Designing a small helical binder for a minor tail protein

A glycine, its backbone uncovered by any side chain, sits between an isoleucine and a pair of arginines on our target, a minor tail protein (or possibly one domain of it). The binder is a 66-residue helical miniprotein.

Target: MKITAEPRSDQWNADDFTSGPRTFTVAGVTDGTAEQKYDIQLVEGEGRAWRPPLTMIRVLIAAWGDESKAWIGRRVTLYQDPTVRFGRDVIGGIRISHLSHIDKPLNVKVTTTRGKREPVTVQPLKEPAPAPKPAANTIPDDVKANTERAVAEGTIDQYIAWLNENNAPDYIVDYVIERKRA

Starting binder: SGILARIVLRRLKRFEEEGLAYSEEFNEYLRKAALYFTEEEVKRMMENSPYKKYLMVLLGFVRANQ

Backbone model:
Amino acid sequence: MKITAEPRSDQWNADDFTSGPRTFTVAGVTDGTAEQKYDIQLVEGEGRAWRPPLTMIRVLIAAWGDESKAWIGRRVTLYQDPTVRFGRDVIGGIRISHLSHIDKPLNVKVTTTRGKREPVTVQPLKEPAPAPKPAANTIPDDVKANTERAVAEGTIDQYIAWLNENNAPDYIVDYVIERKRA
Amino acid sequence: SGILARIVLRRLKRFEEEGLAYSEEFNEYLRKAALYFTEEEVKRMMENSPYKKYLMVLLGFVRANQ
């Protein structure tokens, strides 16, 4: 086995951010190791995971909650902390500067390696503005009737294909797909 | 299923054209859509797709449902 001093290429490392911060979209969360409990998959991550320390996990939980399904599709800006200490404070990890889906700056106190509580401030990352929501959509009675007939006749896939080809509104197509699944 | 894949890809195209990729509406759509696909189906959709980056979010929701 050839031995190398290079860091693992299957993860993002702090030195990857020497050219500045980078923004990523969360694609998933999987189990890590005892020391780095979670691997965070990133859309823009080039197949490399982010393996945050518990301090950064606590920031994510404070921002987005403790259910990792809610993190998928949300965005994070990561950077290398420019303050490096000689031997007494370990600061050289990847840190969070911005998170989507927070309305105002988030202030979190985290316990450092030396047991000292340090403030971490995370800024909002602006997400695309949602369009104004229309009034609640009602499924027309003829669509309900046609859907039930298609179920009874075993032709629901043909009905869905017809709706899609005729540019039926998305909420109509979704209704029929959900009925197919039931 | 080929029809559901075509529906998802068409809607992703509309989200992108409207500047709404990664919006809450976009994420919610893919979270719900994930109920209708296997991991293998999403991986097949991703091959040579211009929407691979968006389909990675769909794949994430599919895996989270397992």

Every structure and binding outcome here is a computational prediction, not a measurement. Each design changes one binder residue in the baseline, the best design so far, and is compared with that baseline.

1. Q: Would Val57Ala hurt how this binder sticks to the target? A: Yes, it is predicted to hurt. Val57, in helix 4, rests against the target's Gly73, and with alanine the complex cannot be modelled with confidence. Glycine offers no side chain, so the binder probably has to supply the nonpolar bulk that closes this gap. Valine stays.

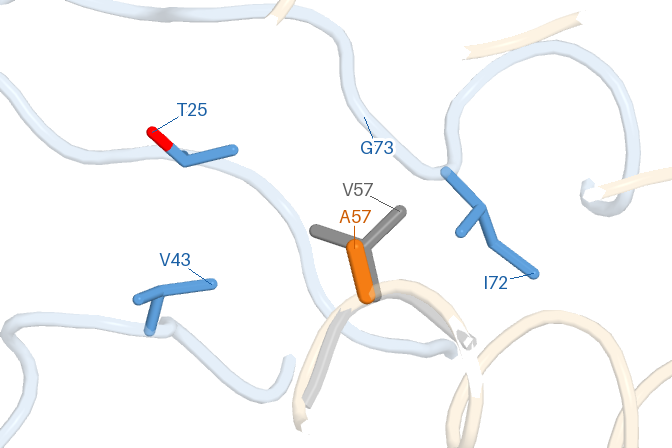
Val57Ala laid onto the baseline pose near target Thr25, Val43, Ile72 and Gly73, with the old side chain gray, the new one orange and target residues blue. The close-ups each come from a single predicted structure, whose polar contacts are dashed; the text follows the consensus of the predictions, so the two can differ.

2. Q: What is the predicted consequence of Arg10His for target engagement? A: Probably weaker engagement. From helix 1, Arg10 hydrogen-bonds to the target's Asn164, including its backbone, and Asn167. Histidine only grazes them, and binder Tyr36 also loses contact with target Ile177. The shorter side chain seems to lack arginine's reach and multiple hydrogen-bond donors. Arginine stays.

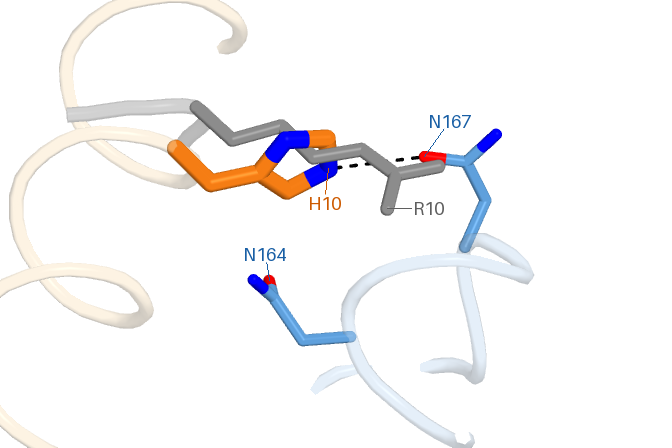
Arg10His beside target Asn164 and Asn167.

3. Q: Should Met56Glu go into the affinity-maturation round? A: No; it is predicted to undermine binding severely. Met56, in helix 4, lies against the target's Val43, whereas the glutamate design finds no reliable placement. Valine offers a polar group nothing in return for shedding its water, so this spot likely needs a hydrophobic partner.

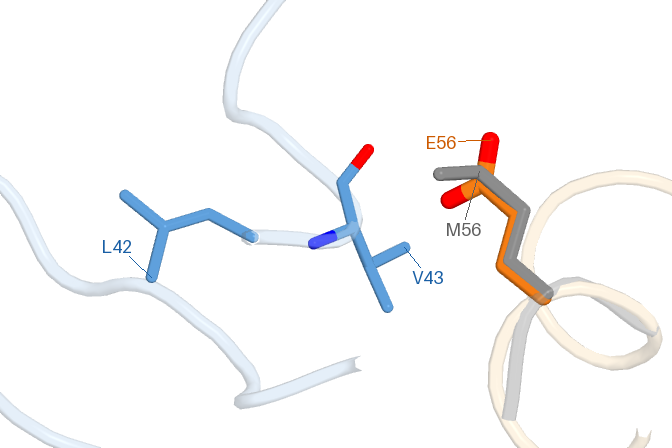
Met56Glu laid onto the baseline pose near target Leu42 and Val43.

4. Q: How would you summarise the binding consequence of Asn65Arg? A: Greatly reduced binding is predicted. Asn65, at the end of helix 4, only brushes the target's Lys69, yet arginine leaves the binding pose uncertain. Repulsion between two positive side chains is a plausible cause, though no dependable structure shows it. Asparagine stays.

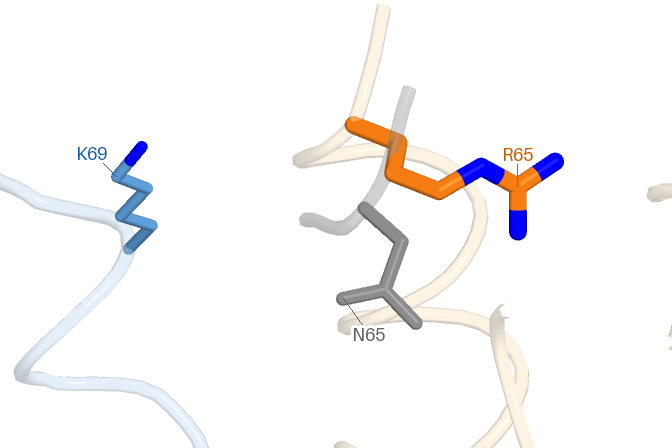
Asn65Arg beside target Lys69.

5. Q: Would Ala64Glu hurt the binder's hold on the target? A: Yes, a weaker hold is expected. Ala64, in helix 4, nestles against the target's Lys69 and hydrogen-bonds to it through the backbone. Glutamate touches target Ser68, Lys69 and Ile72 and hydrogen-bonds to Ser68, but it loses the backbone bond and forms no salt bridge. A small residue may allow a closer approach that is worth more than the added contacts. Alanine stays.

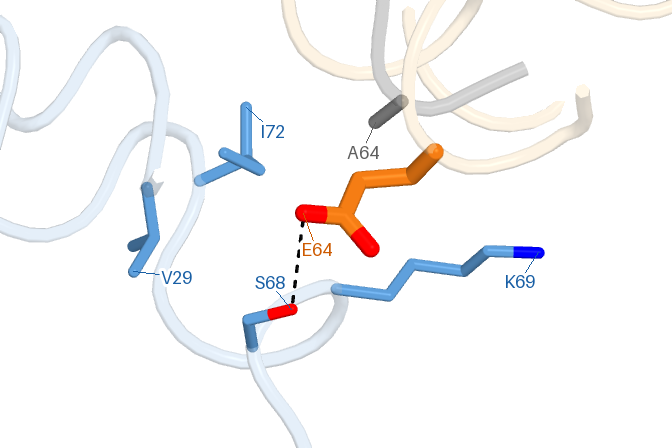
Ala64Glu among target Val29, Ser68, Lys69 and Ile72.

6. Q: What do you predict Val57Asn does to target engagement? A: Probably much weaker engagement. Valine's fit against the target's Gly73 gives way to a complex with no trustworthy pose. Asparagine is near valine in size but polar, so together with the alanine result this suggests that the helix 4 position needs both bulk and hydrophobicity. Valine stays.

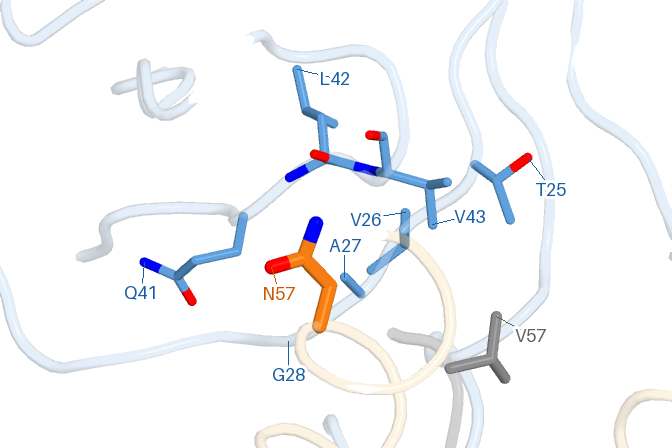
Val57Asn laid onto the baseline pose near target Thr25, Val26, Ala27, Leu42 and Val43.

7. Q: Should Lys53Gln be carried forward? A: No; in the model it badly undermines binding. Lys53, in helix 4, has just a glancing contact with the target's Val43, and the glutamine design cannot be placed confidently. So slight a contact does not explain the loss. Attraction to the target's nearby Glu44 may matter, but that is conjecture.

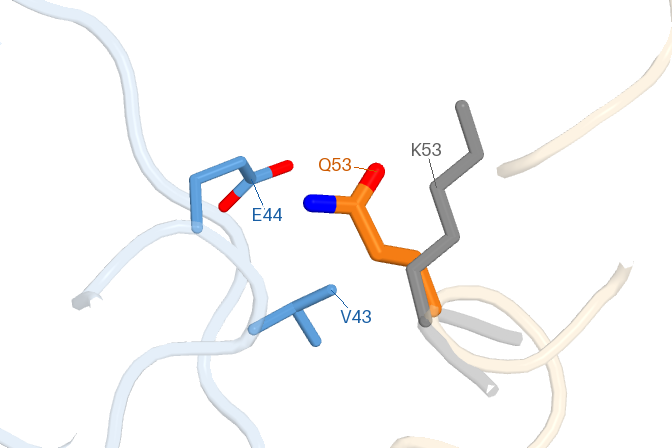
Lys53Gln near target Val43 and Glu44.

8. Q: In summary, what does Met56Ser do to binding? A: Predicted binding is greatly reduced. Methionine covers the target's Val43 from helix 4, while serine yields no credible pose. Serine is uncharged, so charge is unlikely to be the whole story for glutamate: both changes remove a long, nonpolar side chain. Methionine stays.

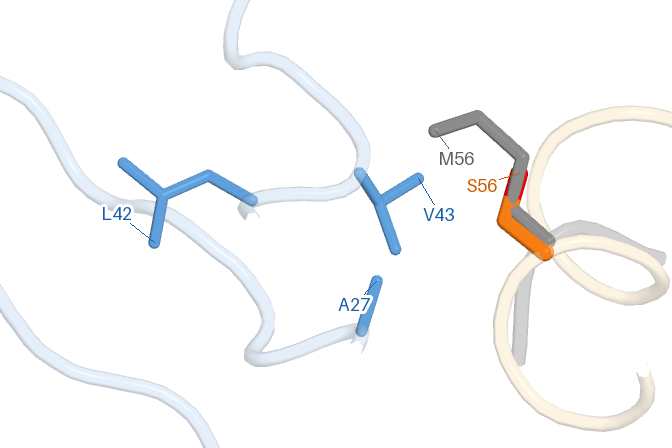
Met56Ser near target Ala27, Leu42 and Val43.

9. Q: Would Leu20Val hurt how the binder sticks? A: No, it is predicted to help. Leu20, in the loop after helix 1, skims the target's Pro128 and Ala129, while valine settles against target Ala131. A compact side chain may suit this proline-rich stretch, but the contact difference is too small for a firm explanation. This design becomes the baseline.

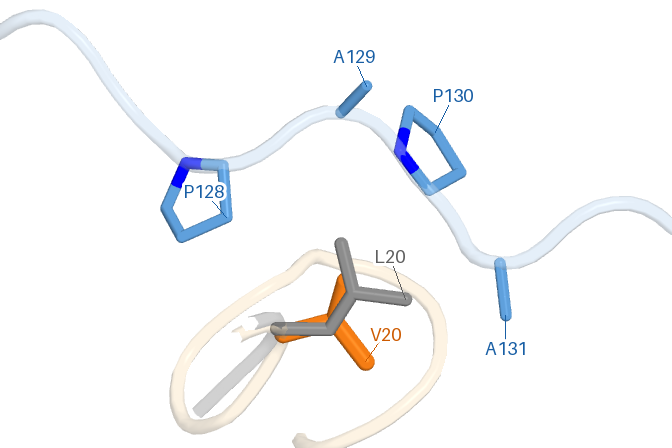
Leu20Val beside target Pro128, Ala129, Pro130 and Ala131.

10. Q: What does Tyr36Asp mean for target engagement? A: Probably stronger engagement. Tyr36, in helix 2, leans on the target's Ile177 and Arg181. Aspartate gives up that packing and forms a salt bridge with Arg181, while binder Asn65 gains a hydrogen bond to target Lys69. Pairing the arginine's charge appears more useful than covering it with a ring. Asp36 joins Val20 in the baseline.

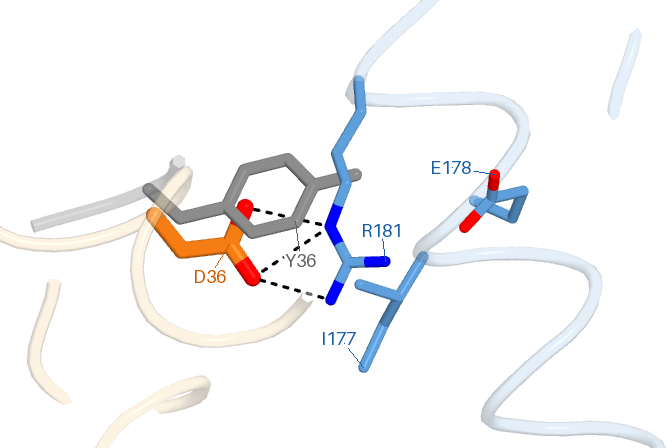
Tyr36Asp near target Ile177, Glu178 and Arg181.

11. Q: Should Leu4Ala go into the next round? A: It is optional; predicted binding is about the same. Leu4, in helix 1, touches the target's Ile177, and alanine makes no lasting contact. Binder Ile3 meanwhile trades target Asn164 for Asp157. Leucine's contact seems dispensable, perhaps because binder Ile7 also reaches Ile177. The baseline keeps leucine.

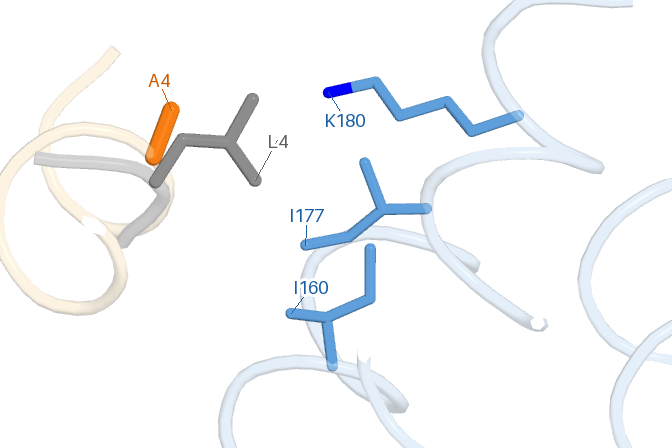
Leu4Ala near target Ile160, Ile177 and Lys180.

12. Q: How would you sum up Gly60Arg? A: Sharply reduced binding is expected. Gly60, in helix 4, lies just within reach of the target's Ala27 and Ile72. With arginine the binder shifts, and the new side chain hydrogen-bonds to target Gln80. Binder Ile3 gains target Asp157, but Ile7 loses target Val173 and Ile177, and Tyr22 loses target Thr25. The original pose probably has no room for so large a residue. Glycine stays.

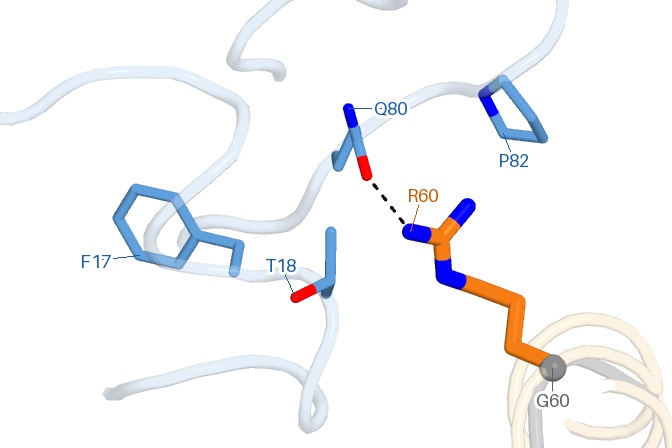
Gly60Arg, with the old binder laid onto the new pose, near target Phe17, Thr18, Gln80 and Pro82.

13. Q: Would Phe61Leu hurt the binder's grip? A: No, the prediction is that it helps. Phe61, in helix 4, contacts the target's Lys69 and Ile72. Leucine keeps only Ile72, but binder Val57 now reaches Ile72 too, and binder Ile3 picks up target Asp157. A smaller, still hydrophobic side chain may let the helix seat more snugly. Leu61 enters the baseline.

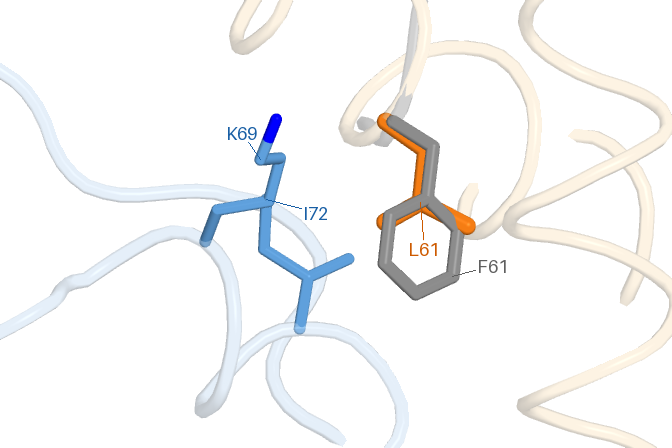
Phe61Leu beside target Lys69 and Ile72.

14. Q: What consequence do you predict for Ile7Leu? A: Probably no real change in engagement. Ile7, in helix 1, meets the target's Asn164, Val173 and Ile177. Leucine retains the first two, while binder Arg10 loses its bond to the Asn164 backbone. The patch appears to accept either shape of hydrophobic side chain. Isoleucine stays.

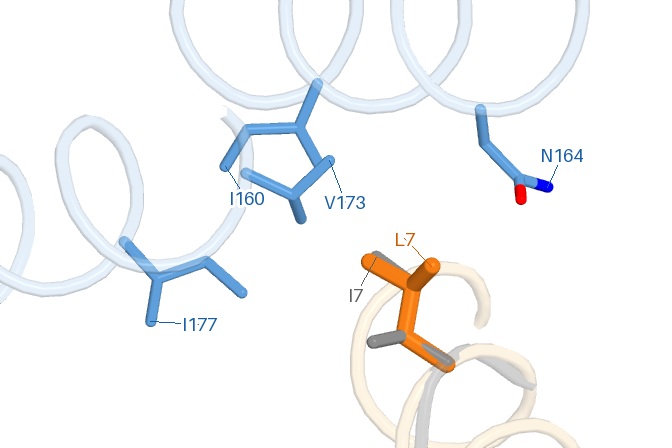
Ile7Leu among target Ile160, Asn164, Val173 and Ile177.

15. Q: Should Val20Leu, which restores the starting residue, be adopted? A: It is optional; modelled binding is essentially unaffected. In this baseline the loop's valine rests on the target's Pro128, whereas leucine lightly touches Pro128, Ala129 and Ala131. Valine's earlier advantage does not reappear, so it may be modest or depend on the rest of the binder. Valine stays.

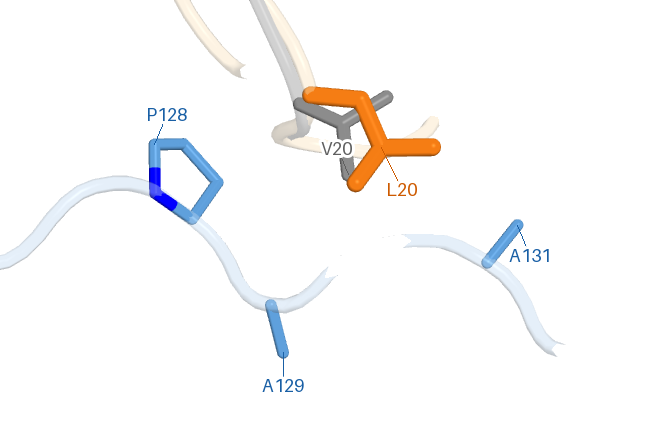
Val20Leu beside target Pro128, Ala129 and Ala131.

16. Q: What, in brief, is the binding consequence of Leu61Ala? A: Reduced binding is predicted. Leucine presses on the target's Ile72 from helix 4, and alanine hardly reaches it. Binder Val20 also loses target Pro128, and binder Asn65 its hydrogen bond to target Lys69. With phenylalanine and alanine both behind leucine, a medium-sized hydrophobic residue seems to fit best. Leucine stays.

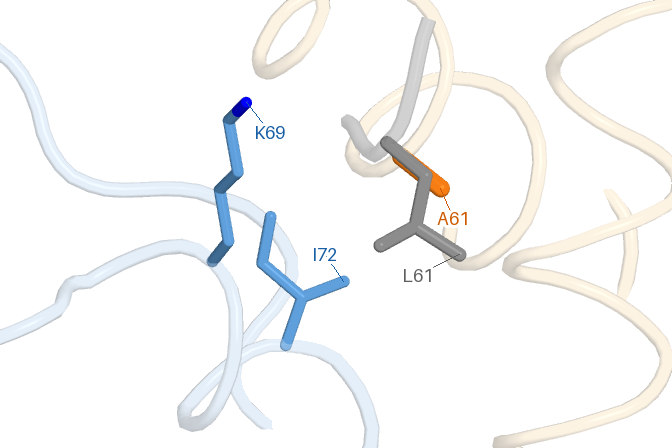
Leu61Ala beside target Lys69 and Ile72.

17. Q: Would Gly19Ile hurt how the binder sticks? A: Yes, it is expected to hurt. Either residue at this loop position only grazes the target's Pro128, but with isoleucine, binder Val20 loses Pro128 and binder Ile3 loses target Asp157. The loop may need a backbone shape that glycine adopts easily and branched isoleucine resists. Glycine stays.

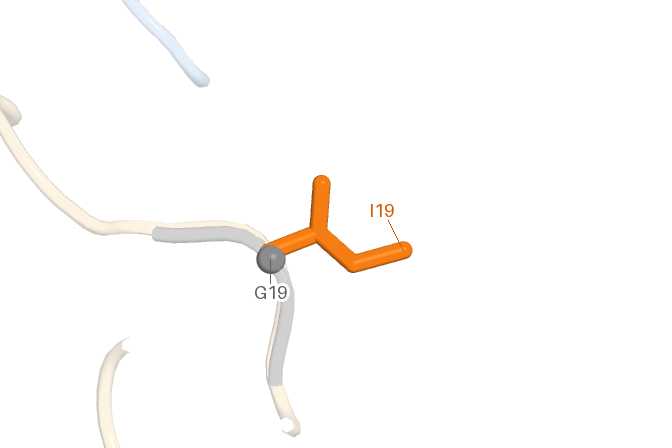
Gly19Ile, with no target residue close enough to be drawn.

The best design overall is Leu20Val/Tyr36Asp/Phe61Leu. It is predicted to bind far better than the starting binder, and its interface is modelled with confidence.

Final binder: SGILARIVLRRLKRFEEEGVAYSEEFNEYLRKAALDFTEEEVKRMMENSPYKKYLMVLLGLVRANQ

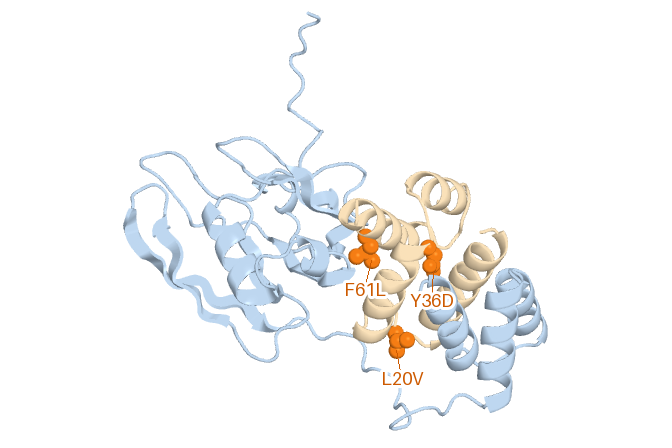
The whole final complex, with the target pale blue, the binder pale orange and the side chains that differ from the start as orange spheres.

What does this target want from a binder? The predictions favor a close, nonpolar fit between helix 4 and the target's Val43, Ile72 and Gly73: methionine at binder position 56, valine at 57 and leucine at 61. Around these they favor small residues at 60 and 64, lysine at 53 and asparagine at 65.

On the target's C-terminal helices, they favor Asp36 opposite target Arg181, Arg10 reaching target Asn164, and isoleucine or leucine at binder position 7. Binder Arg11 and Arg14 form salt bridges with target Asp170, and Arg11 also with Asp174, though neither arginine is tested by a change. Positions 4 and 20 appear more forgiving.

The predictions disfavor polar or undersized residues at binder positions 56 and 57, alanine at 61, long charged side chains at 60, 64 and 65, and isoleucine in place of the loop's Gly19.